# Designing a minibinder for holo-[acyl-carrier-protein] synthase

The starting design is an 82-residue minibinder that lays a helix and two strands against a largely β-stranded face of its target, holo-[acyl-carrier-protein] synthase from a Bacillota bacterium.

Target sequence: MKIGCDIVDLRRLQLDNDVFVRGVLSQKEREIFVLRNDKRSFLGGRFAAKEAFLKALGSGLSGARMNEIEISYLEGGQPILIYQRKEYQVSISHDGDYAIAIVII

Starting design: MRTAFMRLKGVTREDLEELARDLREAMEEFARAINRRDPRARVNFRVILETEDGVFLVMTLRREGGKAVVRVRVEPAEELNQ

Modelled complex:
């Protein structure tokens, strides 16, 4: 069992950089993103979660791509991380200028 | 303070202690970077990982005395001297 953790400075997110956004978010996540008012928090939490996952997996960006990882929410409102049809536990929190995520593999 | 919470299945206290060590190392690196680069940034996080047996890993990242400080512990403290 391995843990991944990442903290993201929300102020540094390149919301206006379409290449960056499409590199981080899956197609399904992008469809939600365009409708959200809290775009910075939405992107930042998912970026932190995907970075945490990649750290726990032991792969750099050359092994797995962030837009192939998807954050989805179960009926109870808890998030889950999906990669290659497998589900992983994830927790995401935002406070002030930062988001934090924890992933367990 | 926002809390990231996760309940873990099939995890022993020993596993959680090892996770605590790994989390401390990662978070101390972040704290050092924040203190050097962004000494006035607001940080106020708590992470709680709970086993089915009611053992908790608790991590905080908060400013104490003007510095971002990481504290990580496993609770209840092992009783301890066996």
């Amino acid at each position: 069992m391995k843990i991944g953790c990442d903290i993201v400075d929300l102020r540094r997110l390149q919301l206006d950089n379409d290449v960056f956004v499409r590199g981080v978010l899956s197609q399904k996540e992008r469809e939600i993103f365009v409708l959200r008012n809290d775009k910075r928090s939405f992107l930042g939490g998912r970026f932190a979660a995907k970075e945490a996952f990649l750290k726990a997996l032991g792969s750099g960006l050359s092994g797995a791509r962030m837009n192939e990882i998807e954050i989805s929410y179960l009926e109870g409102g808890q998030p889950i991380l999906i990669y290659q049809r497998k589900e992983y536990q994830v927790s995401i929190s935002h406070d002030g200028d930062y988001a934090i995520a924890i992933v367990i593999i | 303070m926002r809390t990231a919470f996760m309940r873990l299945k099939g995890v022993t206290r020993e596993d959680l202690e090892e996770l605590a060590r790994d989390l401390r190392e990662a978070m101390e690196e972040f704290a050092r970077a924040i203190n050097r680069r962004d000494p006035r940034a607001r940080v106020n996080f708590r992470v709680i990982l709970e086993t089915e047996d009611g053992v908790f890993l608790v991590m905080t990242l908060r400013r104490e005395g003007g510095k971002a400080v990481v504290r990580v512990r496993v609770e209840p403290a092992e009783e301890l001297n066996q």

The binder's helix runs along the target's N-terminal stretch, with L19, L23, M27 and F30 covering target residues from M1 to I7. M6 in the first strand rests on target Q89, V90, S91 and I104, while F45 and V47 in the second reach target I100 and I102, respectively. In a loop, D38 forms a salt bridge with target R11.

All structures and outcomes here are computed, not measured. Each variant is built on the current lead, the best design so far, and compared with it. Residues belong to the binder unless marked as the target's.

## V11T + L19I + L61R

Problem: What follows from changing loop V11, helix L19 and third-strand L61 together?

Solution: Predicted binding is reduced. T11 only grazes target M1, I19 keeps target M1 but loses I3, and R61 finds no steady partner. Thinner hydrophobic coverage may be responsible, though no mutation is isolated.

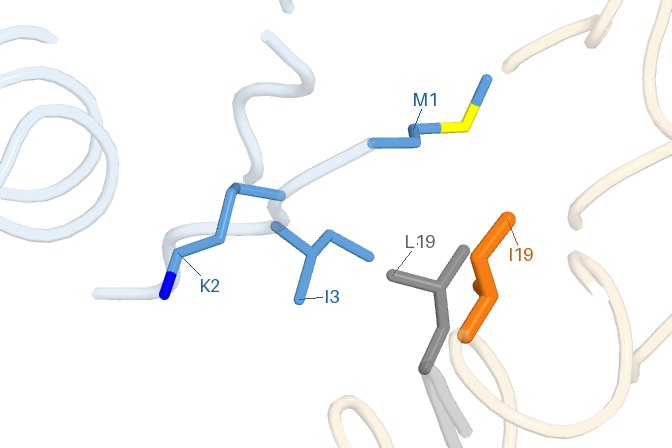
L19I near target M1, K2 and I3, with the old side chain gray, the new one orange and target residues blue. Here and below, any dashes link polar atoms that lie close in one sampled model; only those that persist from model to model count as bonds in the text.

## D15P + A41L + R42H

Problem: How does the starting design take a helix proline and two loop mutations?

Solution: The modelled interface deteriorates sharply. Originally A41 rests on target Y98, R42 skims that region and D15 has no steady contact. The variant has no reliable placement, so contacts cannot identify the cause.

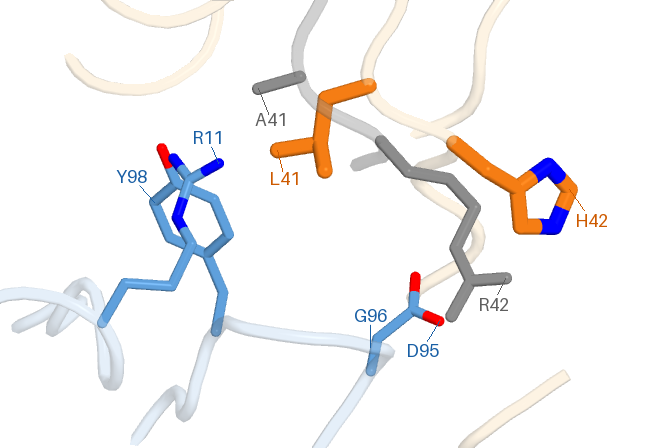
A41L + R42H near target R11, D95, G96 and Y98.

## M1L + A41I + R42F

Problem: What do hydrophobic replacements at the N-terminus and in this loop do?

Solution: The variant is predicted to bind worse. I41 still meets target Y98, and positions 1 and 42 remain marginal. However, I34 leaves target Y98 and D38 loses its salt bridge, suggesting that the loop shifts.

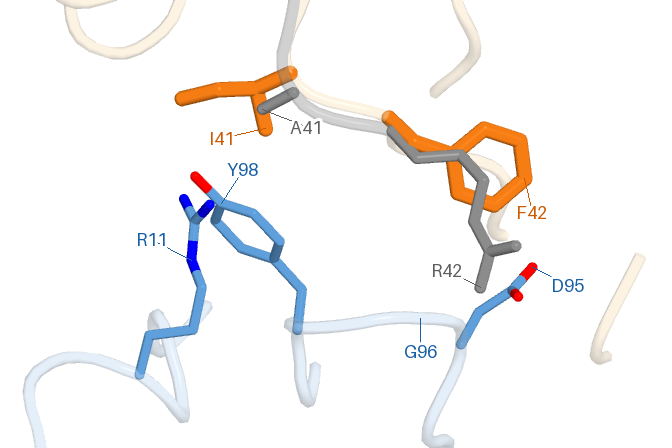
A41I + R42F near target R11, D95, G96 and Y98.

## V47Y

Problem: What happens when a second-strand valine becomes tyrosine?

Solution: The modelled interface improves, and V47Y enters the current lead. Valine packs only against target I102. Tyrosine also covers target S91, S93 and I100, and hydrogen-bonds to the backbone of the last two. A ring tipped with a hydroxyl appears well suited to this partly greasy, partly polar surface.

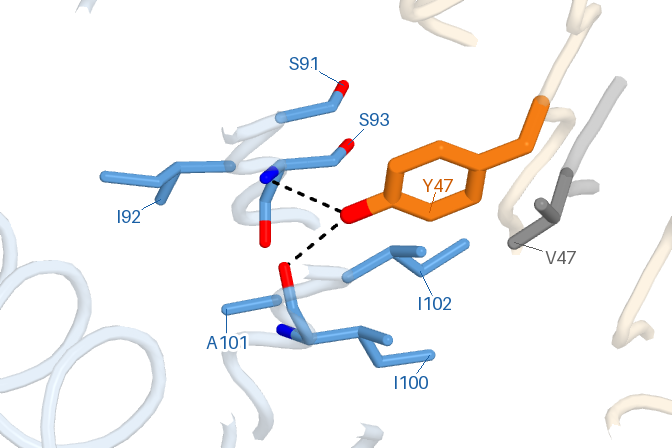
V47Y beside target S91, S93, I100 and I102.

## F30E

Problem: How does an acid fare in place of the helix's phenylalanine?

Solution: Predicted binding is improved, so F30E is carried forward. F30 lies on target C5, D6 and I7. E30 keeps the I7 contact and forms a salt bridge with target K55, while M27 and I34 also settle against target I7. These gains apparently outweigh the nearby negative charge of target D6.

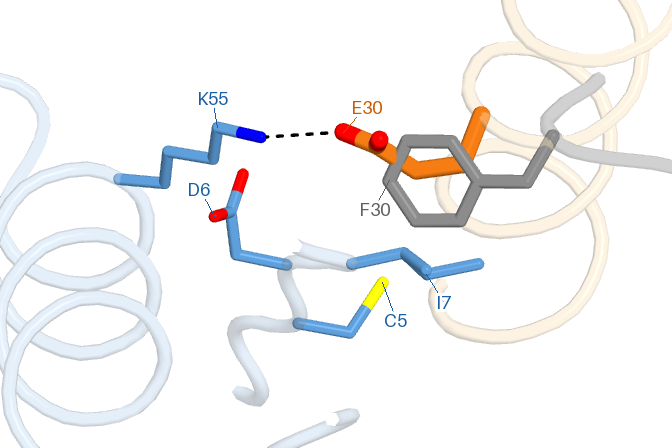
F30E beside target C5, D6, I7 and K55.

## E30L + Y47R + L49V

Problem: What if positions 30 and 47 change again, along with second-strand L49?

Solution: The predicted effect is strongly negative, and no dependable binding arrangement emerges. L49 is peripheral, but the other mutations remove the acid paired with target K55 and the ring spanning the target's strands, a plausible combined cause.

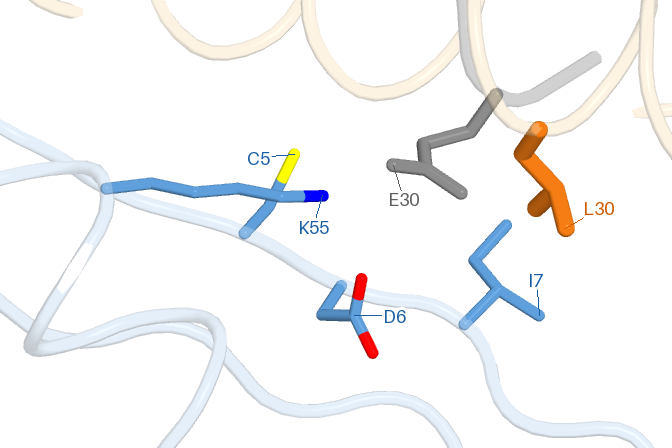
E30L, overlaid on the earlier design's pose, near target C5, D6, I7 and K55.

## A4I

Problem: What does a branched side chain do at this first-strand position?

Solution: The variant is predicted to bind much worse. A4 only brushes target S91 and S93. I4 presses against target S93, and Y47 loses both its packing and its hydrogen bond there. The extra bulk may compete with the tyrosine.

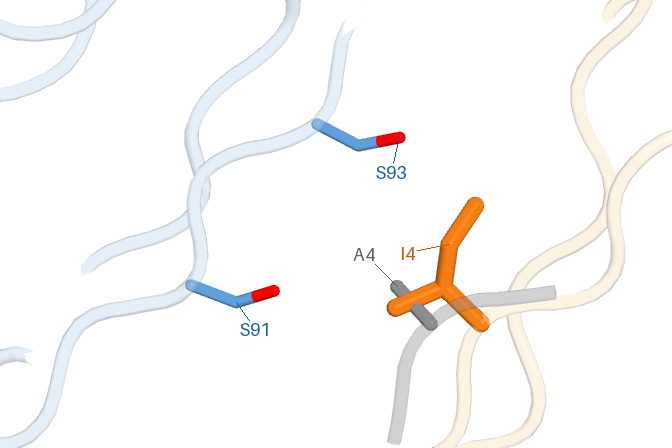
A4I beside target S91 and S93.

## R7P

Problem: How does proline affect the first strand?

Solution: Predicted binding is reduced. The backbone hydrogen bond from position 7 to target Q89 survives, and L8 gains contact with target I104. The contacts do not explain the decline, though proline generally fits strands poorly.

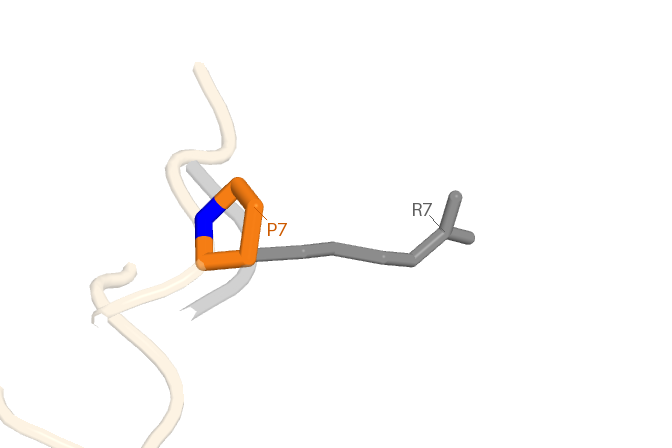
R7P, with no target residue close enough to be drawn.

## L23V + M27I + M59T

Problem: What comes of β-branched residues at two helix positions and one in the third strand?

Solution: The modelled interface deteriorates greatly. V23 keeps target I3 but loses C5 and I102, while I27 keeps target C5 but loses I7 and I100. Position 59 gives up its faint contacts. The replacements probably lack the reach to cover this hydrophobic patch.

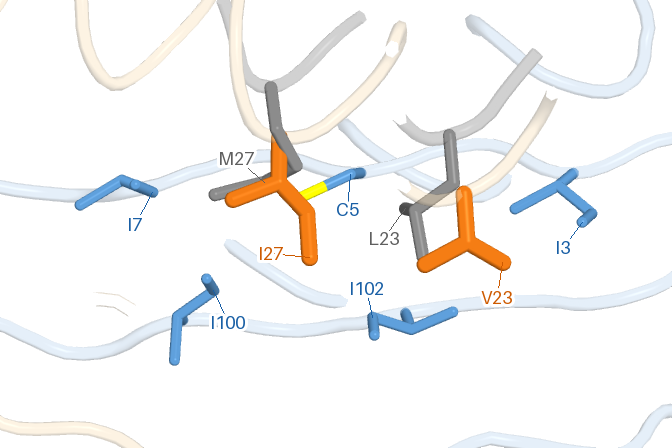
L23V + M27I beside target I3, C5, I7, I100 and I102.

## E30M + D38K

Problem: What happens when one acid turns neutral and another turns positive?

Solution: Predicted binding is greatly reduced. M30 lies along target C5, D6 and I7, without the bridge to target K55. K38 pairs with target D9 but sits near the like charges of target R11 and R12. Either mutation could spoil the charge match.

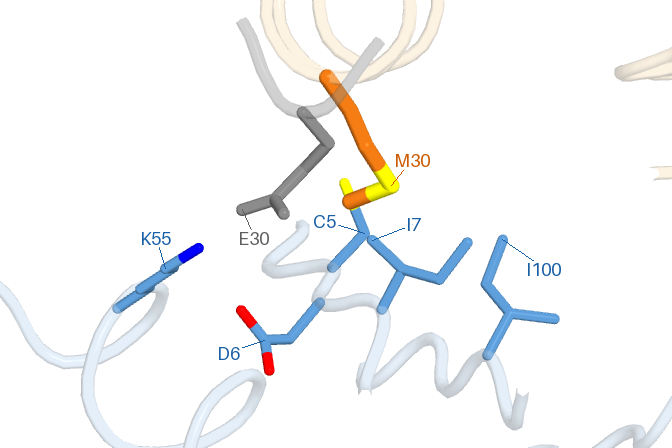
E30M beside target C5, D6, I7, K55 and I100.

## A4Q

Problem: How does a longer, polar residue fare at position 4?

Solution: The predicted effect is negative. Q4 goes beyond alanine's light touch, hydrogen-bonding to target S91 and packing against S93. Those gains do not explain the result, but together with A4I it suggests a preference for a small side chain.

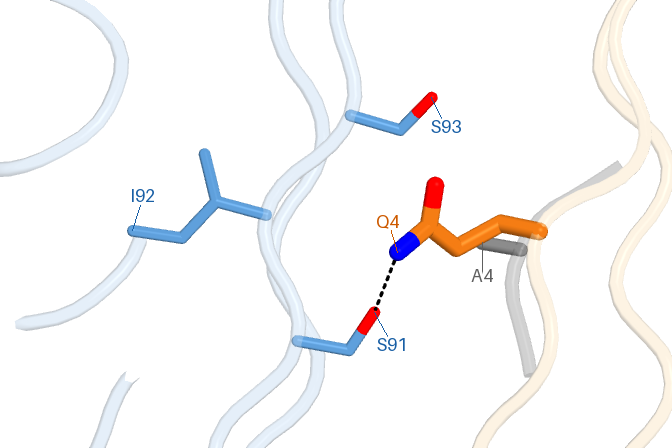
A4Q beside target S91, I92 and S93.

## R2H + M6E + E30L

Problem: What follows from two first-strand mutations combined with leucine at position 30?

Solution: The variant is predicted to bind far worse. H2 strengthens contact with target H94 and D95. However, E6 trades methionine's broad packing, including target V90, I102 and I104, for a hydrogen bond to the target S91 backbone, and L30 cannot pair with target K55. Both losses may contribute.

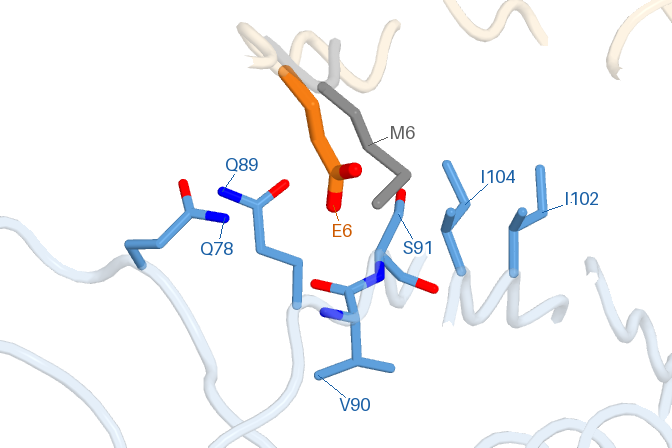
M6E near target Q89, V90, S91, I102 and I104.

## F5S + D38W + M59V

Problem: What does a loop tryptophan do alongside two smaller strand residues?

Solution: The modelled interface deteriorates markedly. W38 rests on target D9 and Y98 but forfeits the bridge to target R11. F5 and M59 hardly meet the target, yet shrinking them might disturb the binder's own fold, so the cause remains open.

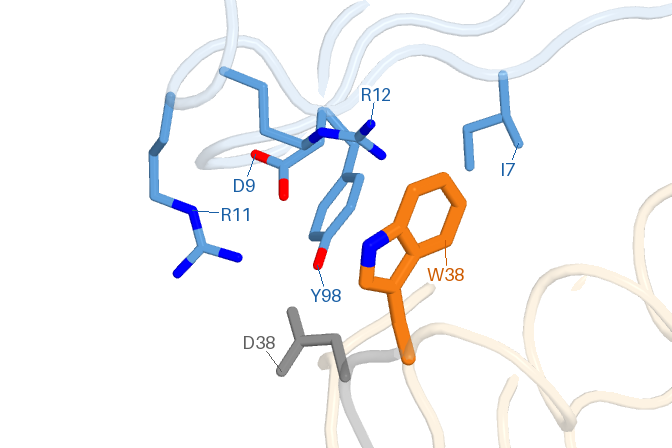
D38W near target I7, D9, R11, R12 and Y98.

## D15E

Problem: What does lengthening this helix acid change?

Solution: Predicted binding is essentially unchanged, and the current lead stays. Neither side chain contacts the target steadily, which probably explains the tolerance.

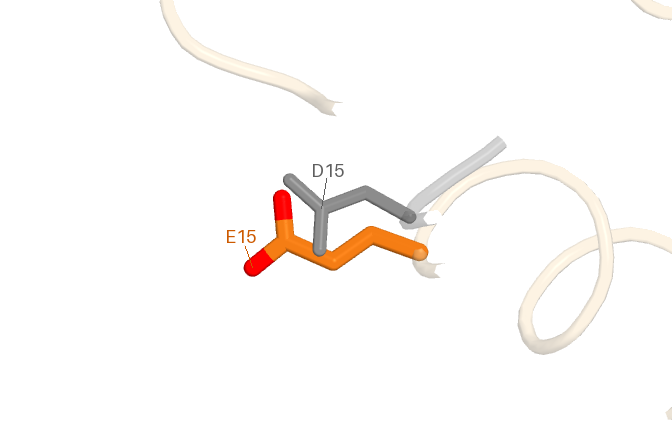
D15E, with no target residue close enough to be drawn.

## F45T + L49V

Problem: How does the second strand respond to two smaller side chains?

Solution: The predicted effect is heavily negative. F45 spans target S93, H94, D95, Y98 and I100, whereas T45 keeps only the I100 packing and a hydrogen bond to S93. V49 drops leucine's slight contacts. Losing the broad ring is the likelier cause, though it is not tested alone.

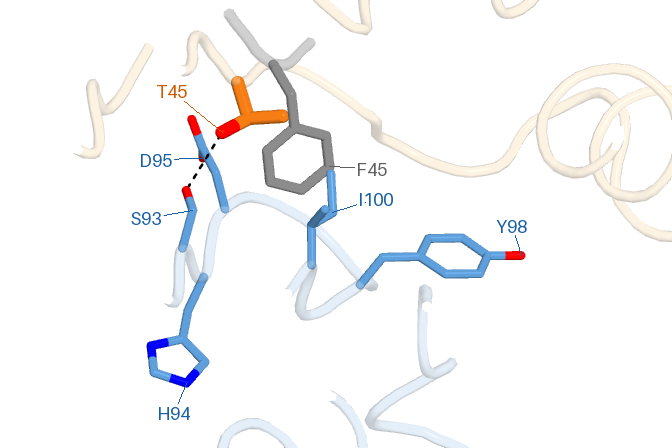
F45T beside target S93, H94, D95, Y98 and I100.

## L19F

Problem: What does an aromatic ring do near the target's N-terminus?

Solution: The variant is predicted to bind worse. F19 adds target K2 to leucine's contacts with M1 and I3, but farther along the helix, M27 and I34 leave target I7. The ring may nudge the helix out of position.

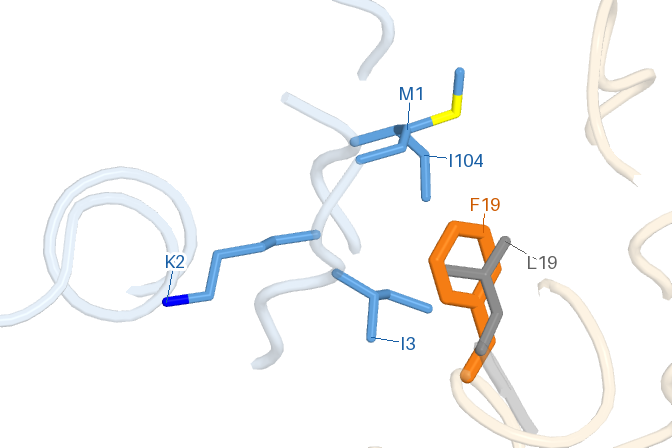
L19F near target M1, K2, I3 and I104.

## T3I + A26Q + V43P

Problem: What results from mutating the first strand, helix and loop at once?

Solution: Predicted binding is improved, and all three mutations join the current lead. A26 just grazes target C5, whereas Q26 packs against target G4 and hydrogen-bonds to the backbone of I3 and C5. Position 3 stays out of contact, and P43 gives up valine's packing on target Y98. Glutamine's amide seems a good match for the target's strand backbone, but this variant cannot apportion credit.

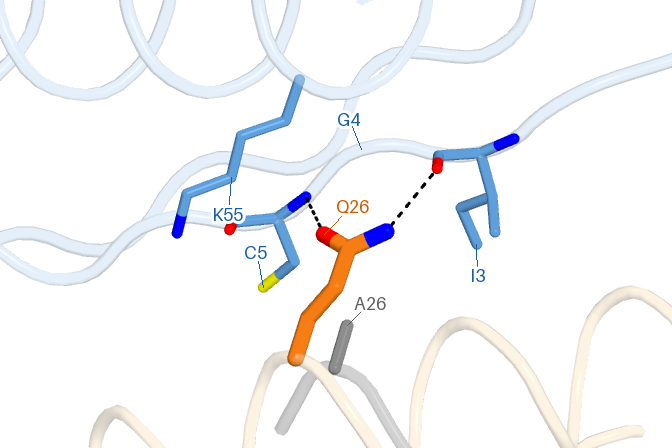
A26Q beside target I3, G4, C5 and K55.

## Q26V

Problem: What happens when valine replaces that glutamine?

Solution: The modelled interface deteriorates steeply. V26 touches target C5, but its side chain cannot hydrogen-bond to the target backbone. This single mutation supports a real role for the amide, although valine's poor fit in helices may also matter.

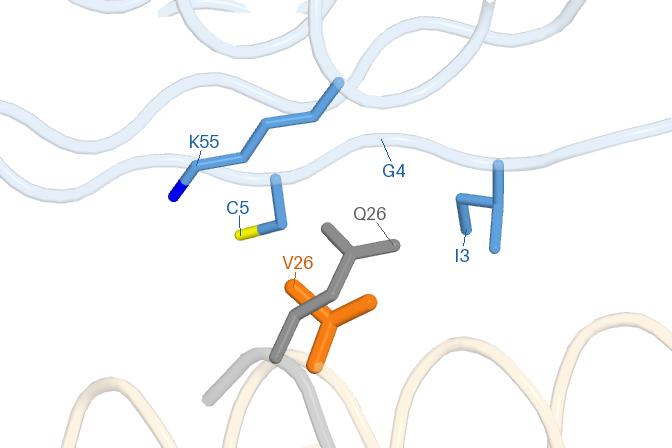
Q26V beside target I3, G4, C5 and K55.

## A41F + L61M

Problem: How does a loop phenylalanine fare with a third-strand methionine?

Solution: The variant is predicted to bind better and becomes the current lead. F41 extends alanine's contact with target Y98 to I7 and D9, while position 61 still only skims target I7. The flat ring is the likelier contributor, though not isolated. The earlier leucine and isoleucine at position 41 came with other mutations, including at R42, so they offer no clean comparison.

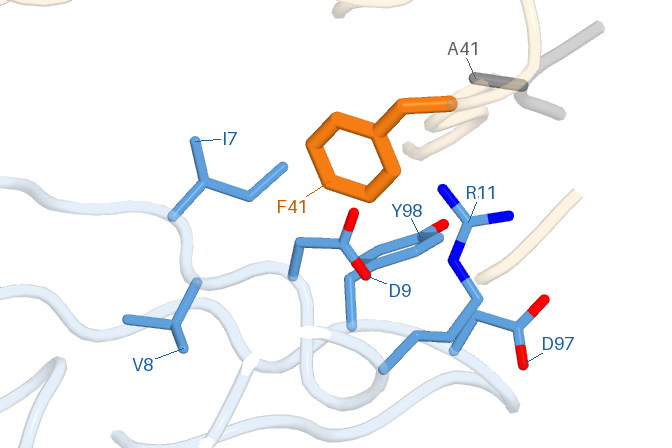
A41F near target I7, D9, R11 and Y98.

## The final design

The best design overall carries T3I + A26Q + F30E + A41F + V43P + V47Y + L61M. It is predicted to bind far better than the starting design, with a confidently modelled interface.

Final design: MRIAFMRLKGVTREDLEELARDLREQMEEEARAINRRDPRFRPNFRYILETEDGVFLVMTMRREGGKAVVRVRVEPAEELNQ

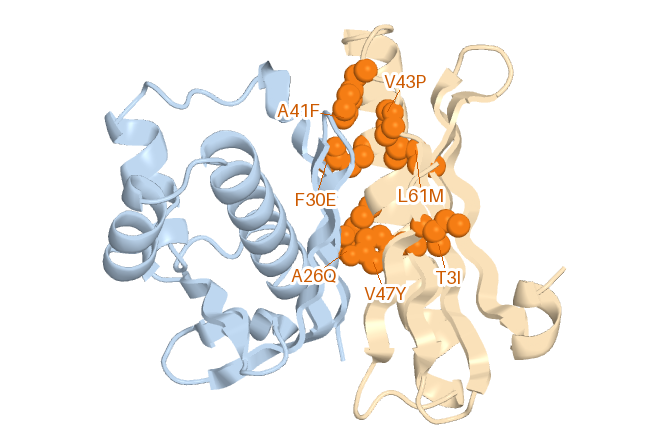
The final complex, with the target pale blue, the binder pale orange and side chains that differ from the start shown as orange spheres.

## What this target wants

The predictions favor broad hydrophobic coverage of the target's strands. Leucines at 19 and 23 and methionine at 27 cover target M1, I3, C5 and I7, while M6 reaches target V90 and I102. Aromatic rings extend the coverage: F41 and F45 meet target I7 and Y98, and Y47 packs against target I100 and I102 while hydrogen-bonding to S91.

They also favor well-placed polar groups: glutamine at 26 for the target backbone at I3 and C5, and acids at 30 and 38 for target K55 and R11. The evidence is most direct for positions 26, 30 and 47, each changed alone.

The predictions argue against bulk at position 4, proline at 7, phenylalanine at 19 and valine at 26. With less certainty, because the mutations came in groups, they also disfavor shortening the hydrophobic side chains at 23, 27 and 45, putting an acid at 6, or giving up the acid at 38.